Substitutions in a minibinder against a Shewanella DUF4377 protein

The target is a DUF4377 domain-containing protein from Shewanella: MQSKFSFLFFVCLMFASACNNSDEKDASSYEQSTSIASYMQPCTGVNQMLCVLADGKLFYDEIEGFTYMWGYTYELTVEVNEDGSPSADASSKQYSLVSINSSVEDELGVEYVIDNVELLDSTIHMNDGEYFFLSQSFECEDTALCESLLNMNNSGGIVTITFKYMGNGVINLISWN

The starting design is a minibinder of 63 residues: MRKFLPEYTREELEAVEDRLSQRLLYLRKRGVTEEYAAALEEYRALREFAAERGIEIEFNSDV

In silico complex, binder last:
Amino acid sequence: MQSKFSFLFFVCLMFASACNNSDEKDASSYEQSTSIASYMQPCTGVNQMLCVLADGKLFYDEIEGFTYMWGYTYELTVEVNEDGSPSADASSKQYSLVSINSSVEDELGVEYVIDNVELLDSTIHMNDGEYFFLSQSFECEDTALCESLLNMNNSGGIVTITFKYMGNGVINLISWN
Amino acid sequence: MRKFLPEYTREELEAVEDRLSQRLLYLRKRGVTEEYAAALEEYRALREFAAERGIEIEFNSDV
Repeated sequence: MQSKFSFLFFVCLMFASACNNSDEKDASSYEQSTSIASYMQPCTGVNQMLCVLADGKLFYDEIEGFTYMWGYTYELTVEVNEDGSPSADASSKQYSLVSINSSVEDELGVEYVIDNVELLDSTIHMNDGEYFFLSQSFECEDTALCESLLNMNNSGGIVTITFKYMGNGVINLISWN
Repeated sequence: MRKFLPEYTREELEAVEDRLSQRLLYLRKRGVTEEYAAALEEYRALREFAAERGIEIEFNSDV
């Protein structure tokens, strides 16, 4: 009959209930549809870079598993993972590609007018014989035109650059001012 | 340290202001404290530069 005092089993049950610290914020995730424009624009993170336009806004983050190509409009399903940490003032969202729902290439010869380009230390440069607008390579039919832009790099000048679409993610410089 | 060109028009100063304020918001959002402090000094320098030029532009009070 005194082995029924081993009914301190209730104390163990209270312990399990009391040790549930799952009130700490957990990471959360959800899916969303995202439209990616067929061109990029300069944006400023820690340094000047190119940002895609997601739903018409500059998008500073990367979408894991997604390889962007200039000239294509994408409709994506993206998984958004949020860090539940209360210490961050800013969102610590991470983005992963779930699916490419559509991918539509621009017509050949479409022009991209990029306004308000500040010519900083890496804006226009050469790498391995290729011209670059930040992270995007571009082709040059008029060598004198492209060299004139390259020579203005790191001047602090603010210019408009116009590219033409040549297909397969290739853009060609056609004017700047 | 950025160059502010003496020949900037008002519209060009507004473009520089917009970029600098967007960078400040980015750095604050990401918690990049040392870069944010340096960017604040650059933003102050732009304010002084515009004032010295006598060119009024809007500055973002939320940065």

The site combines target strands and loops. The binder's opening loop and the early part of its first helix lie against target E118, L120, G156 and I158. The rest of that helix runs past target T44, G45 and V46 toward Y60, D61 and A90. All structures and outcomes here are computed, and none has been checked by experiment. Each round is compared with the reference, the best design up to that point.

Round 1 changes the binder from L to Y at position 5 and from Y to S at position 26. L5, in the opening loop, rests on target G156, while Y26, in the first helix, covers target G45 and Y60. Computed binding goes down, and the variant has no reliable pose. Extra bulk in the loop or the missing helix ring could be responsible.

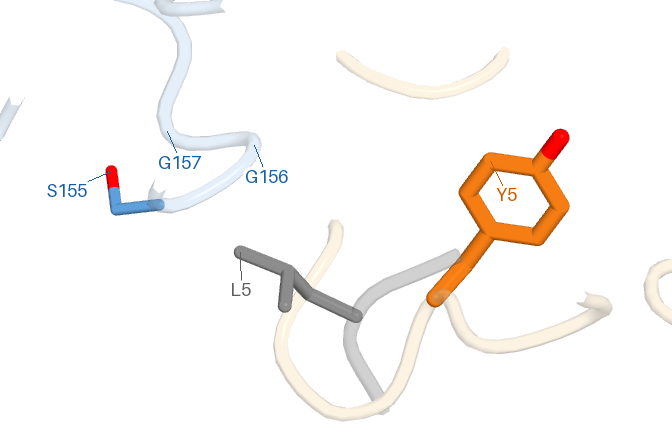
L to Y at position 5, overlaid on the reference pose, with the old side chain gray, the new one orange and target S155, G156 and G157 blue. Only one of the repeated predictions is pictured each time, with dashes for its possible hydrogen bonds; a bond that most other predictions lack is treated as absent in the text.

Round 2 pairs E to G at position 12 with E to Y at position 35. E12, in the first helix, lies against target I158, and E35, in the second, grazes target V46. The pair scores below the reference, with its placement uncertain. Glycine may loosen the helix and give up the I158 contact, though the tyrosine could also contribute.

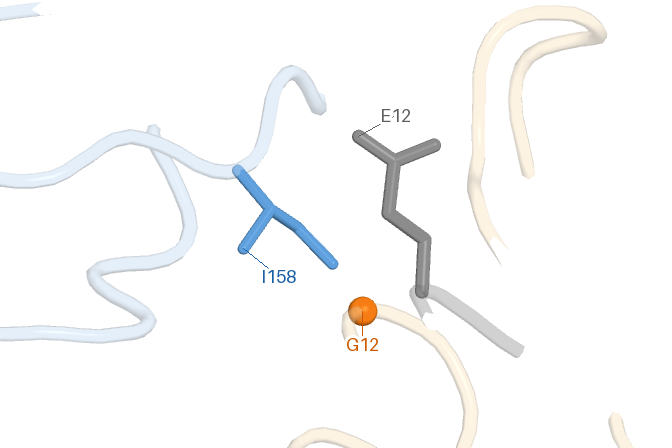
E to G at position 12, beside target I158.

Round 3 makes one substitution, L to D at position 5, where leucine meets target G156. Predicted affinity is lower, and no dependable contacts emerge. A glycine offers mostly backbone to lean on, and covering it with a charged group probably costs more than covering it with leucine.

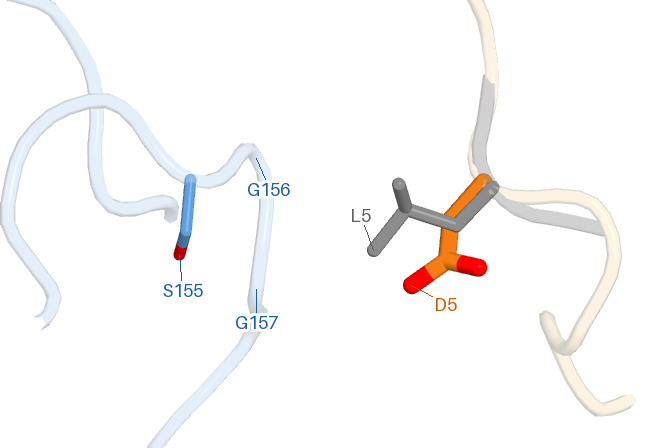
L to D at position 5, overlaid on the reference pose near target S155, G156 and G157.

Round 4 changes R to S at position 23 in the first helix. The arginine touches target T44 and hydrogen bonds to the backbone of target V46. Computed binding goes up sharply, and this variant becomes the reference. S23 keeps the T44 contact and bonds to the backbone of T44 and G45. Binder R2 gains a hydrogen bond to target T44 and contact with E118, while binder R19 bonds to the backbone of target P42. A small hydroxyl side chain probably lets the helix settle closer to this exposed backbone.

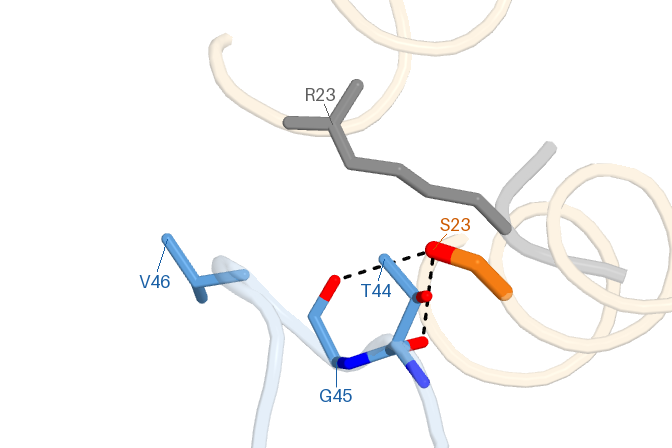
R to S at position 23, with target T44, G45 and V46.

Round 5 changes E to I at position 35, where the glutamate now sits against target V46. The substitution is expected to reduce affinity greatly, and the binder cannot be placed with confidence. Isoleucine might seem a natural partner for valine, but its branched shape may fit less well than a flexible chain with a tip that can stay in water.

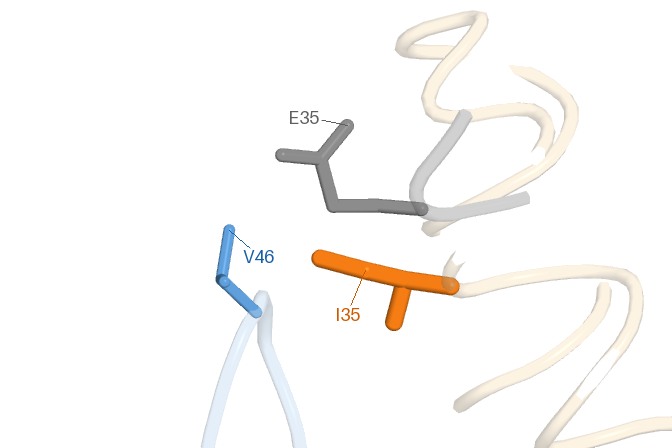
E to I at position 35, beside target V46.

Round 6 combines A to S at position 15 with K to Q at position 29, both in the first helix. A15 contacts target N116, and K29 brushes target A90 and S91. Predicted affinity is lower. S15 still meets N116 and Q29 rests against A90, so the contacts do not explain the decline.

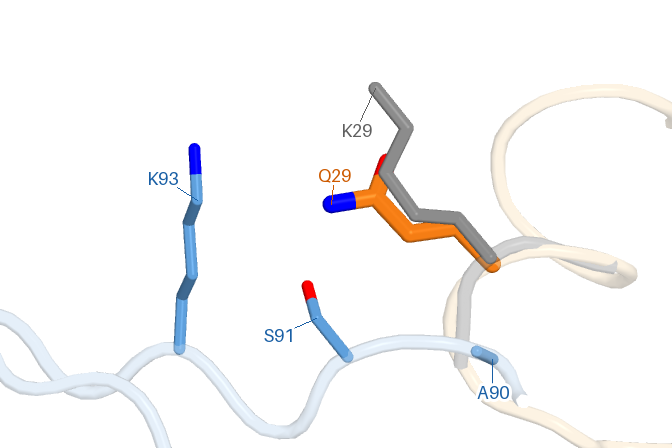
K to Q at position 29, with target A90, S91 and K93.

Round 7 changes R to Y at position 28, a first-helix residue that only skims target A90. Computed binding is essentially unchanged, and the reference keeps R28. The tyrosine finds no steady partner, suggesting that this position lies outside the main interface. Elsewhere, binder Q22 gains a hydrogen bond to target Y60, while binder R2 loses its bond to target T44.

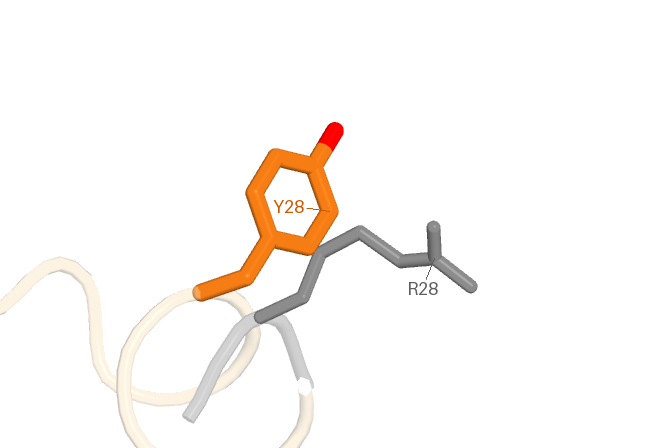
R to Y at position 28, with no target residue near enough to draw.

Round 8 changes K to F at position 3 in the opening loop, where lysine has only a glancing contact with target G156. The variant scores about level with the reference and is not carried forward. F3 spreads over target L120, N154, S155 and G156. The added contact may be too exposed to bring a net benefit.

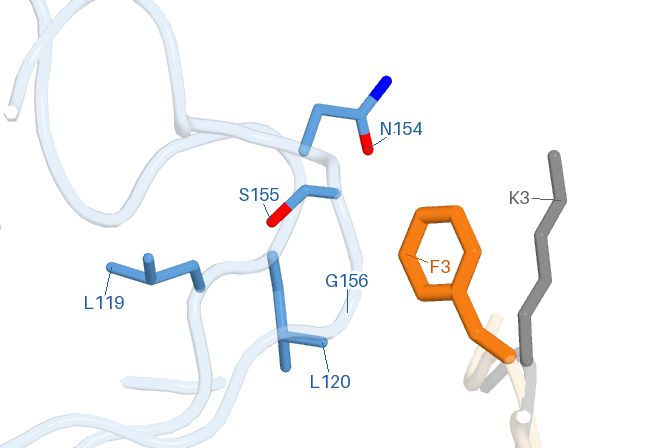
K to F at position 3, with target L119, L120, N154, S155 and G156.

Round 9 changes R to E at position 19 in the first helix. The arginine lies along target P42 and hydrogen bonds to the backbone of P42 and N116. This is predicted to destabilize the complex severely, leaving no trustworthy pose. Glutamate cannot donate those bonds, and nearby target E118 probably repels it.

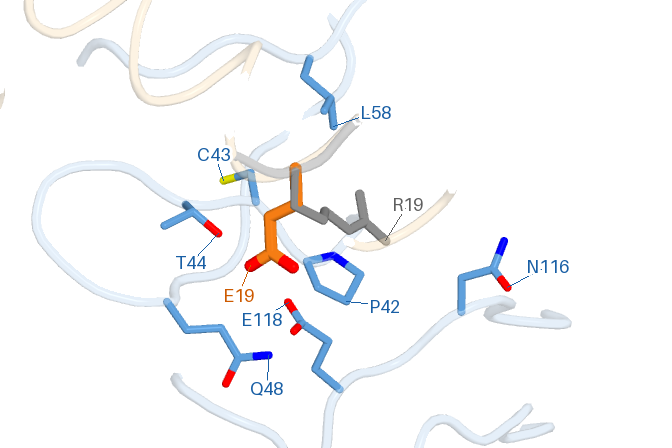
R to E at position 19, overlaid on the reference pose near target P42, T44, N116 and E118.

Round 10 joins L to Y at position 5 with Y to F at position 26. L5 touches target G156, and Y26 touches target G45 and Y60. Computed binding drops steeply, and the arrangement is uncertain. The larger residue may crowd G156, or the Y26 hydroxyl may matter, but neither substitution is tested alone.

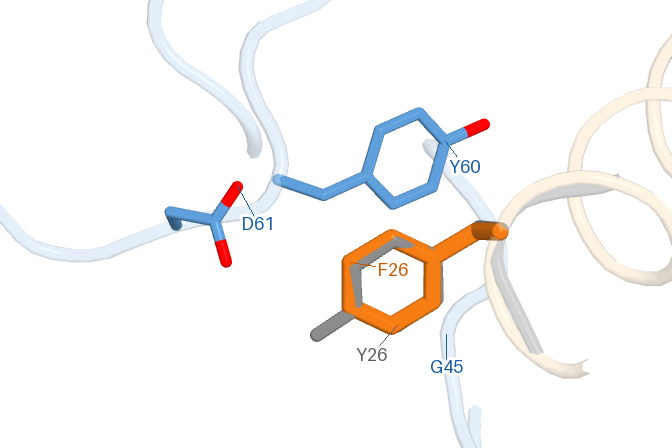
Y to F at position 26, overlaid on the reference pose near target G45, Y60 and D61.

Round 11 changes Q to I at position 22 and R to W at position 30, both in the first helix. Q22 lightly contacts target Y60, while R30 forms a salt bridge with target D61. Predicted affinity is much lower, with no reliable pose. Losing the charge pair is a plausible cause, although the isoleucine may share the blame.

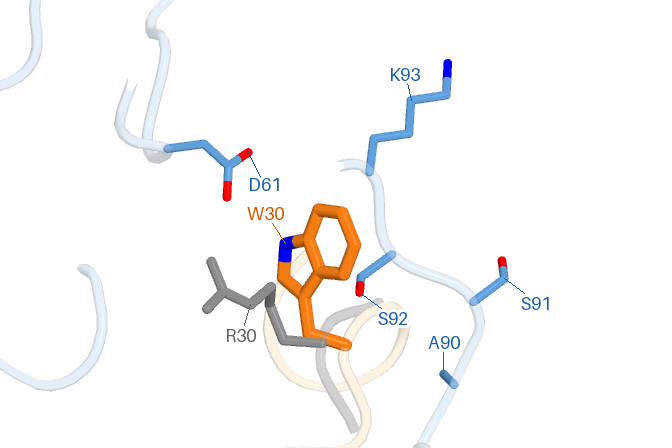
R to W at position 30, overlaid on the reference pose near target D61, A90, S91, S92 and K93.

Round 12 pairs L to H at position 27 with E to F at position 35. L27 and E35 meet target V46 from different helices. The variant scores far below the reference, and its contacts cannot be assigned. A polar histidine may suit the valine poorly, or the ring at position 35 may crowd it.

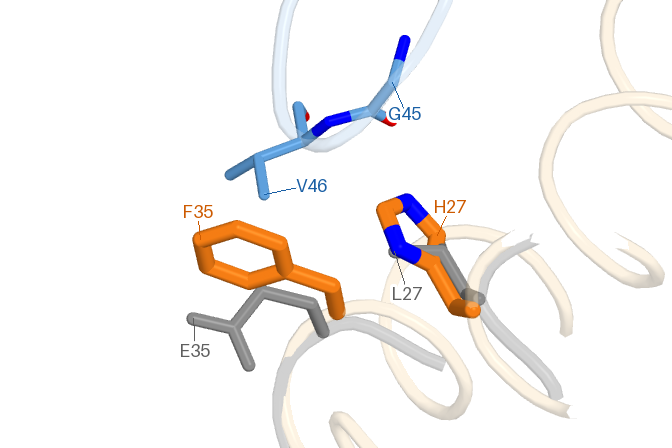
E to F at position 35 and L to H at position 27, overlaid on the reference pose near target G45 and V46.

Round 13 changes only Y to R at position 26, replacing the ring that lies on target G45 and Y60. Computed binding goes down heavily, and the binder has no settled placement. A flat aromatic face likely suits glycine backbone and a neighbouring tyrosine better than a flexible, charged chain does.

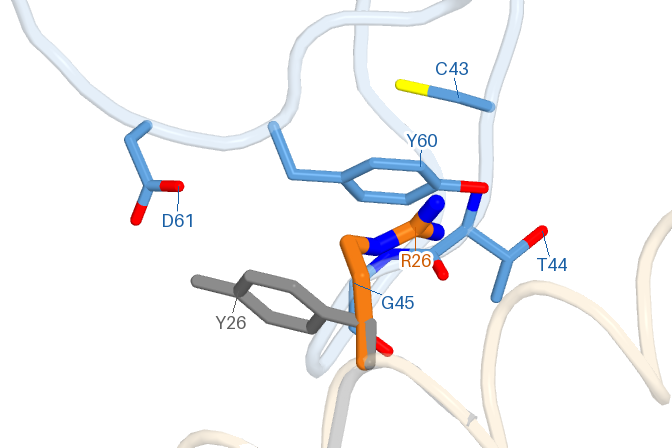
Y to R at position 26, overlaid on the reference pose near target T44, G45, Y60 and D61.

Round 14 changes E to D at position 12, shortening the side chain against target I158. The substitution is expected to enhance affinity, and D12 joins S23 in the reference. Aspartate still touches I158, while the hydrogen bonds from binder R2 to target T44 and from binder R19 to the target P42 backbone disappear. The shorter acid may fit more comfortably, but the contacts do not account for the gain.

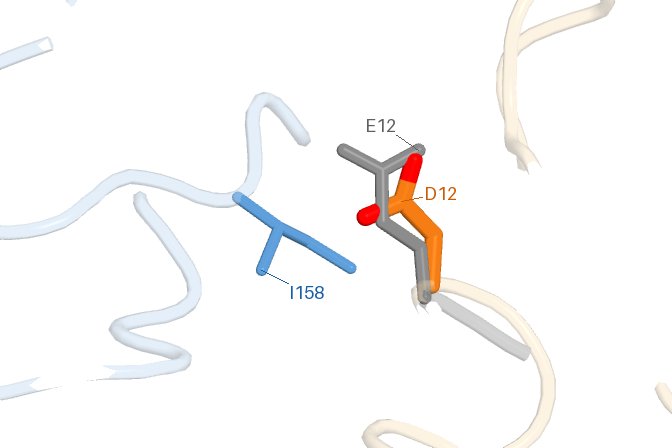
E to D at position 12, beside target I158.

Round 15 changes Y to E at position 26, again at the contact with target G45 and Y60. Predicted affinity is far lower, and the pose is unresolved. Since both charges fare badly here, loss of the tyrosine is the likeliest shared cause. Repulsion from target D61 may add to it.

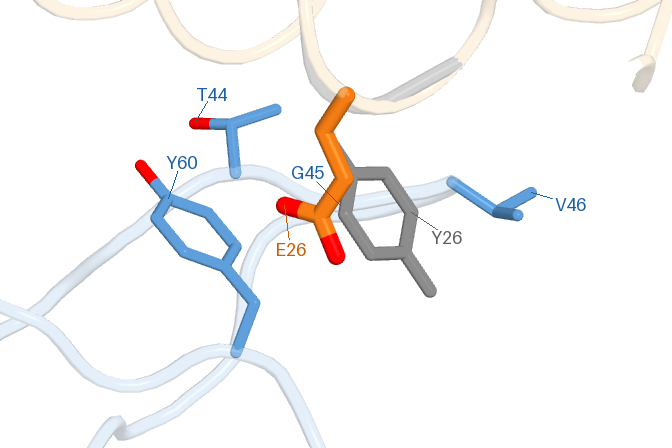
Y to E at position 26, overlaid on the reference pose near target T44, G45, V46 and Y60.

Round 16 combines Y to Q at position 8 with L to N at position 27. Y8, in the opening loop, hydrogen bonds to the target G156 backbone and leans on I158, while L27 meets target V46. The pair is predicted to destabilize the complex greatly, and no dependable pose results. Both amides remove nonpolar surface from hydrophobic partners, so either could be responsible.

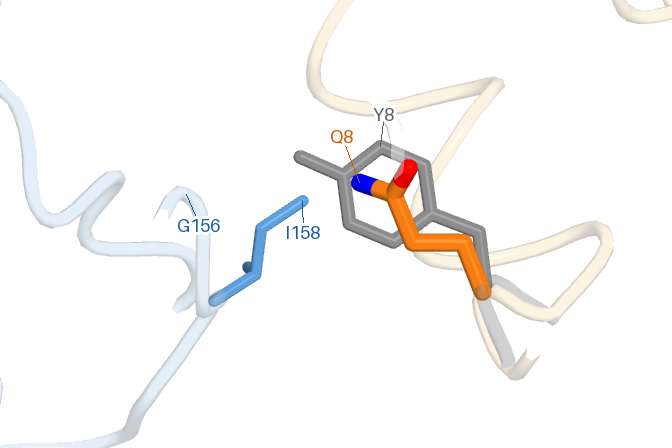
Y to Q at position 8, overlaid on the reference pose near target G156 and I158.

Round 17 changes A to E at position 15 and R to K at position 19. A15 sits against target N116, and R19 now only brushes target P42, T44, D115, N116 and E118. Computed binding falls a long way, with the new contacts uncertain. Lysine keeps the charge but lacks arginine's broad hydrogen-bonding group, and glutamate brings bulk and negative charge toward an acidic patch. Either may be costly.

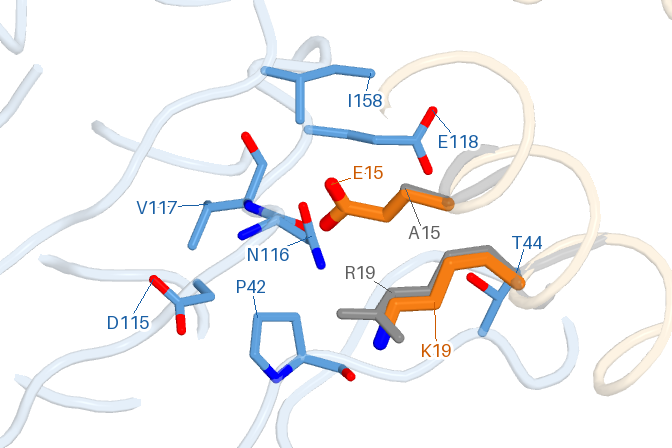
R to K at position 19 and A to E at position 15, overlaid on the reference pose near target P42, T44, D115, N116 and E118.

Round 18 pairs L to F at position 27 with E to K at position 56. L27 contacts target V46, while E56, in a loop, has no steady target partner. Predicted affinity is much higher, and both substitutions enter the reference. The pose shifts, placing F27 on target G45 and Y60, while K56 stays without a partner. Binder R2 regains its bond to target T44, and binder R19 bonds to target Q41 and the P42 backbone. Target G45 loses its bond to binder S23 and its contact with binder Y26. The new ring plausibly reseats the helix, but lysine could help through attraction to this acidic target, and the effects are not separated.

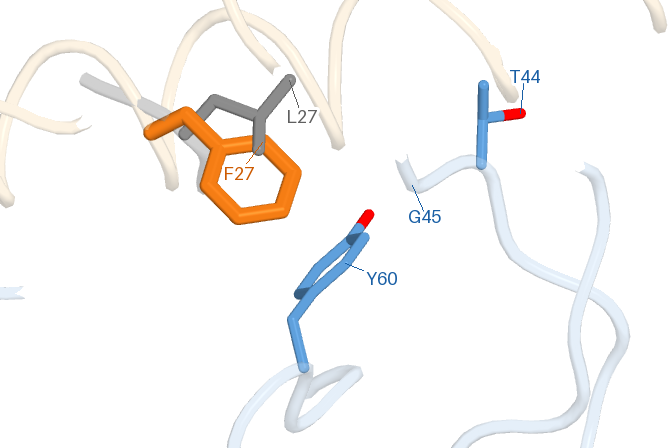
L to F at position 27, with the earlier binder laid onto the new pose near target T44, G45 and Y60.

The best design overall carries D12, S23, F27 and K56, scores far above the start and has a confidently predicted interface: MRKFLPEYTREDLEAVEDRLSQSLLYFRKRGVTEEYAAALEEYRALREFAAERGIKIEFNSDV

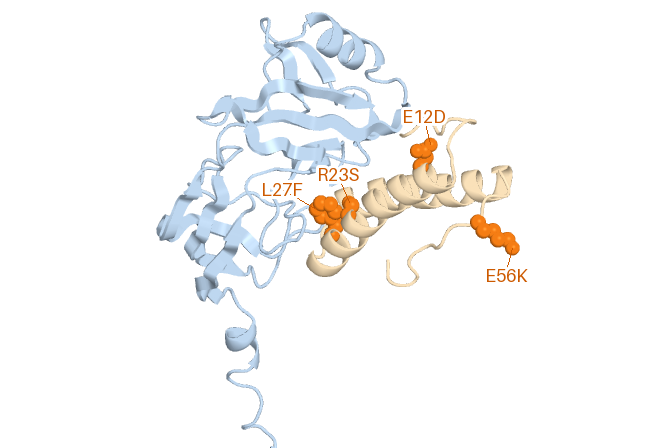
The whole final complex, with the target pale blue, the binder pale orange and side chains that differ from the start shown as orange spheres.

The predictions favor a first helix seated closely against target T44, G45 and Y60. Serine at binder position 23, small and able to bond to backbone, has the strongest support from a single substitution. Beside it, they favor tyrosine at position 26, which in the final pose meets target Y60 and hydrogen bonds to D61, and phenylalanine at position 27, whose benefit is seen only together with K56.

Around that centre, the modelled interface relies on arginines. Binder R2 pairs with target E118, binder R19 bonds to target Q41 and the backbone of P42, D115 and N116, and binder R30 pairs with target D61 while reaching K93 and Y95. Binder L5, Y8 and D12 cover target G156 and I158, with aspartate preferred over glutamate at position 12. The small binder A15 fits against target N116, and binder E34 and E35 lie against target V46.

The predictions argue against an acid at binder position 5 or 19, either charge at 26, a long arginine at 23 and isoleucine at 35. On the weaker evidence of paired substitutions, they also discourage polar residues at 27, aromatic rings at 5 or 35, and replacing Y8, A15 or R30. Aromatic rings at positions 3 and 28 bring no computed benefit.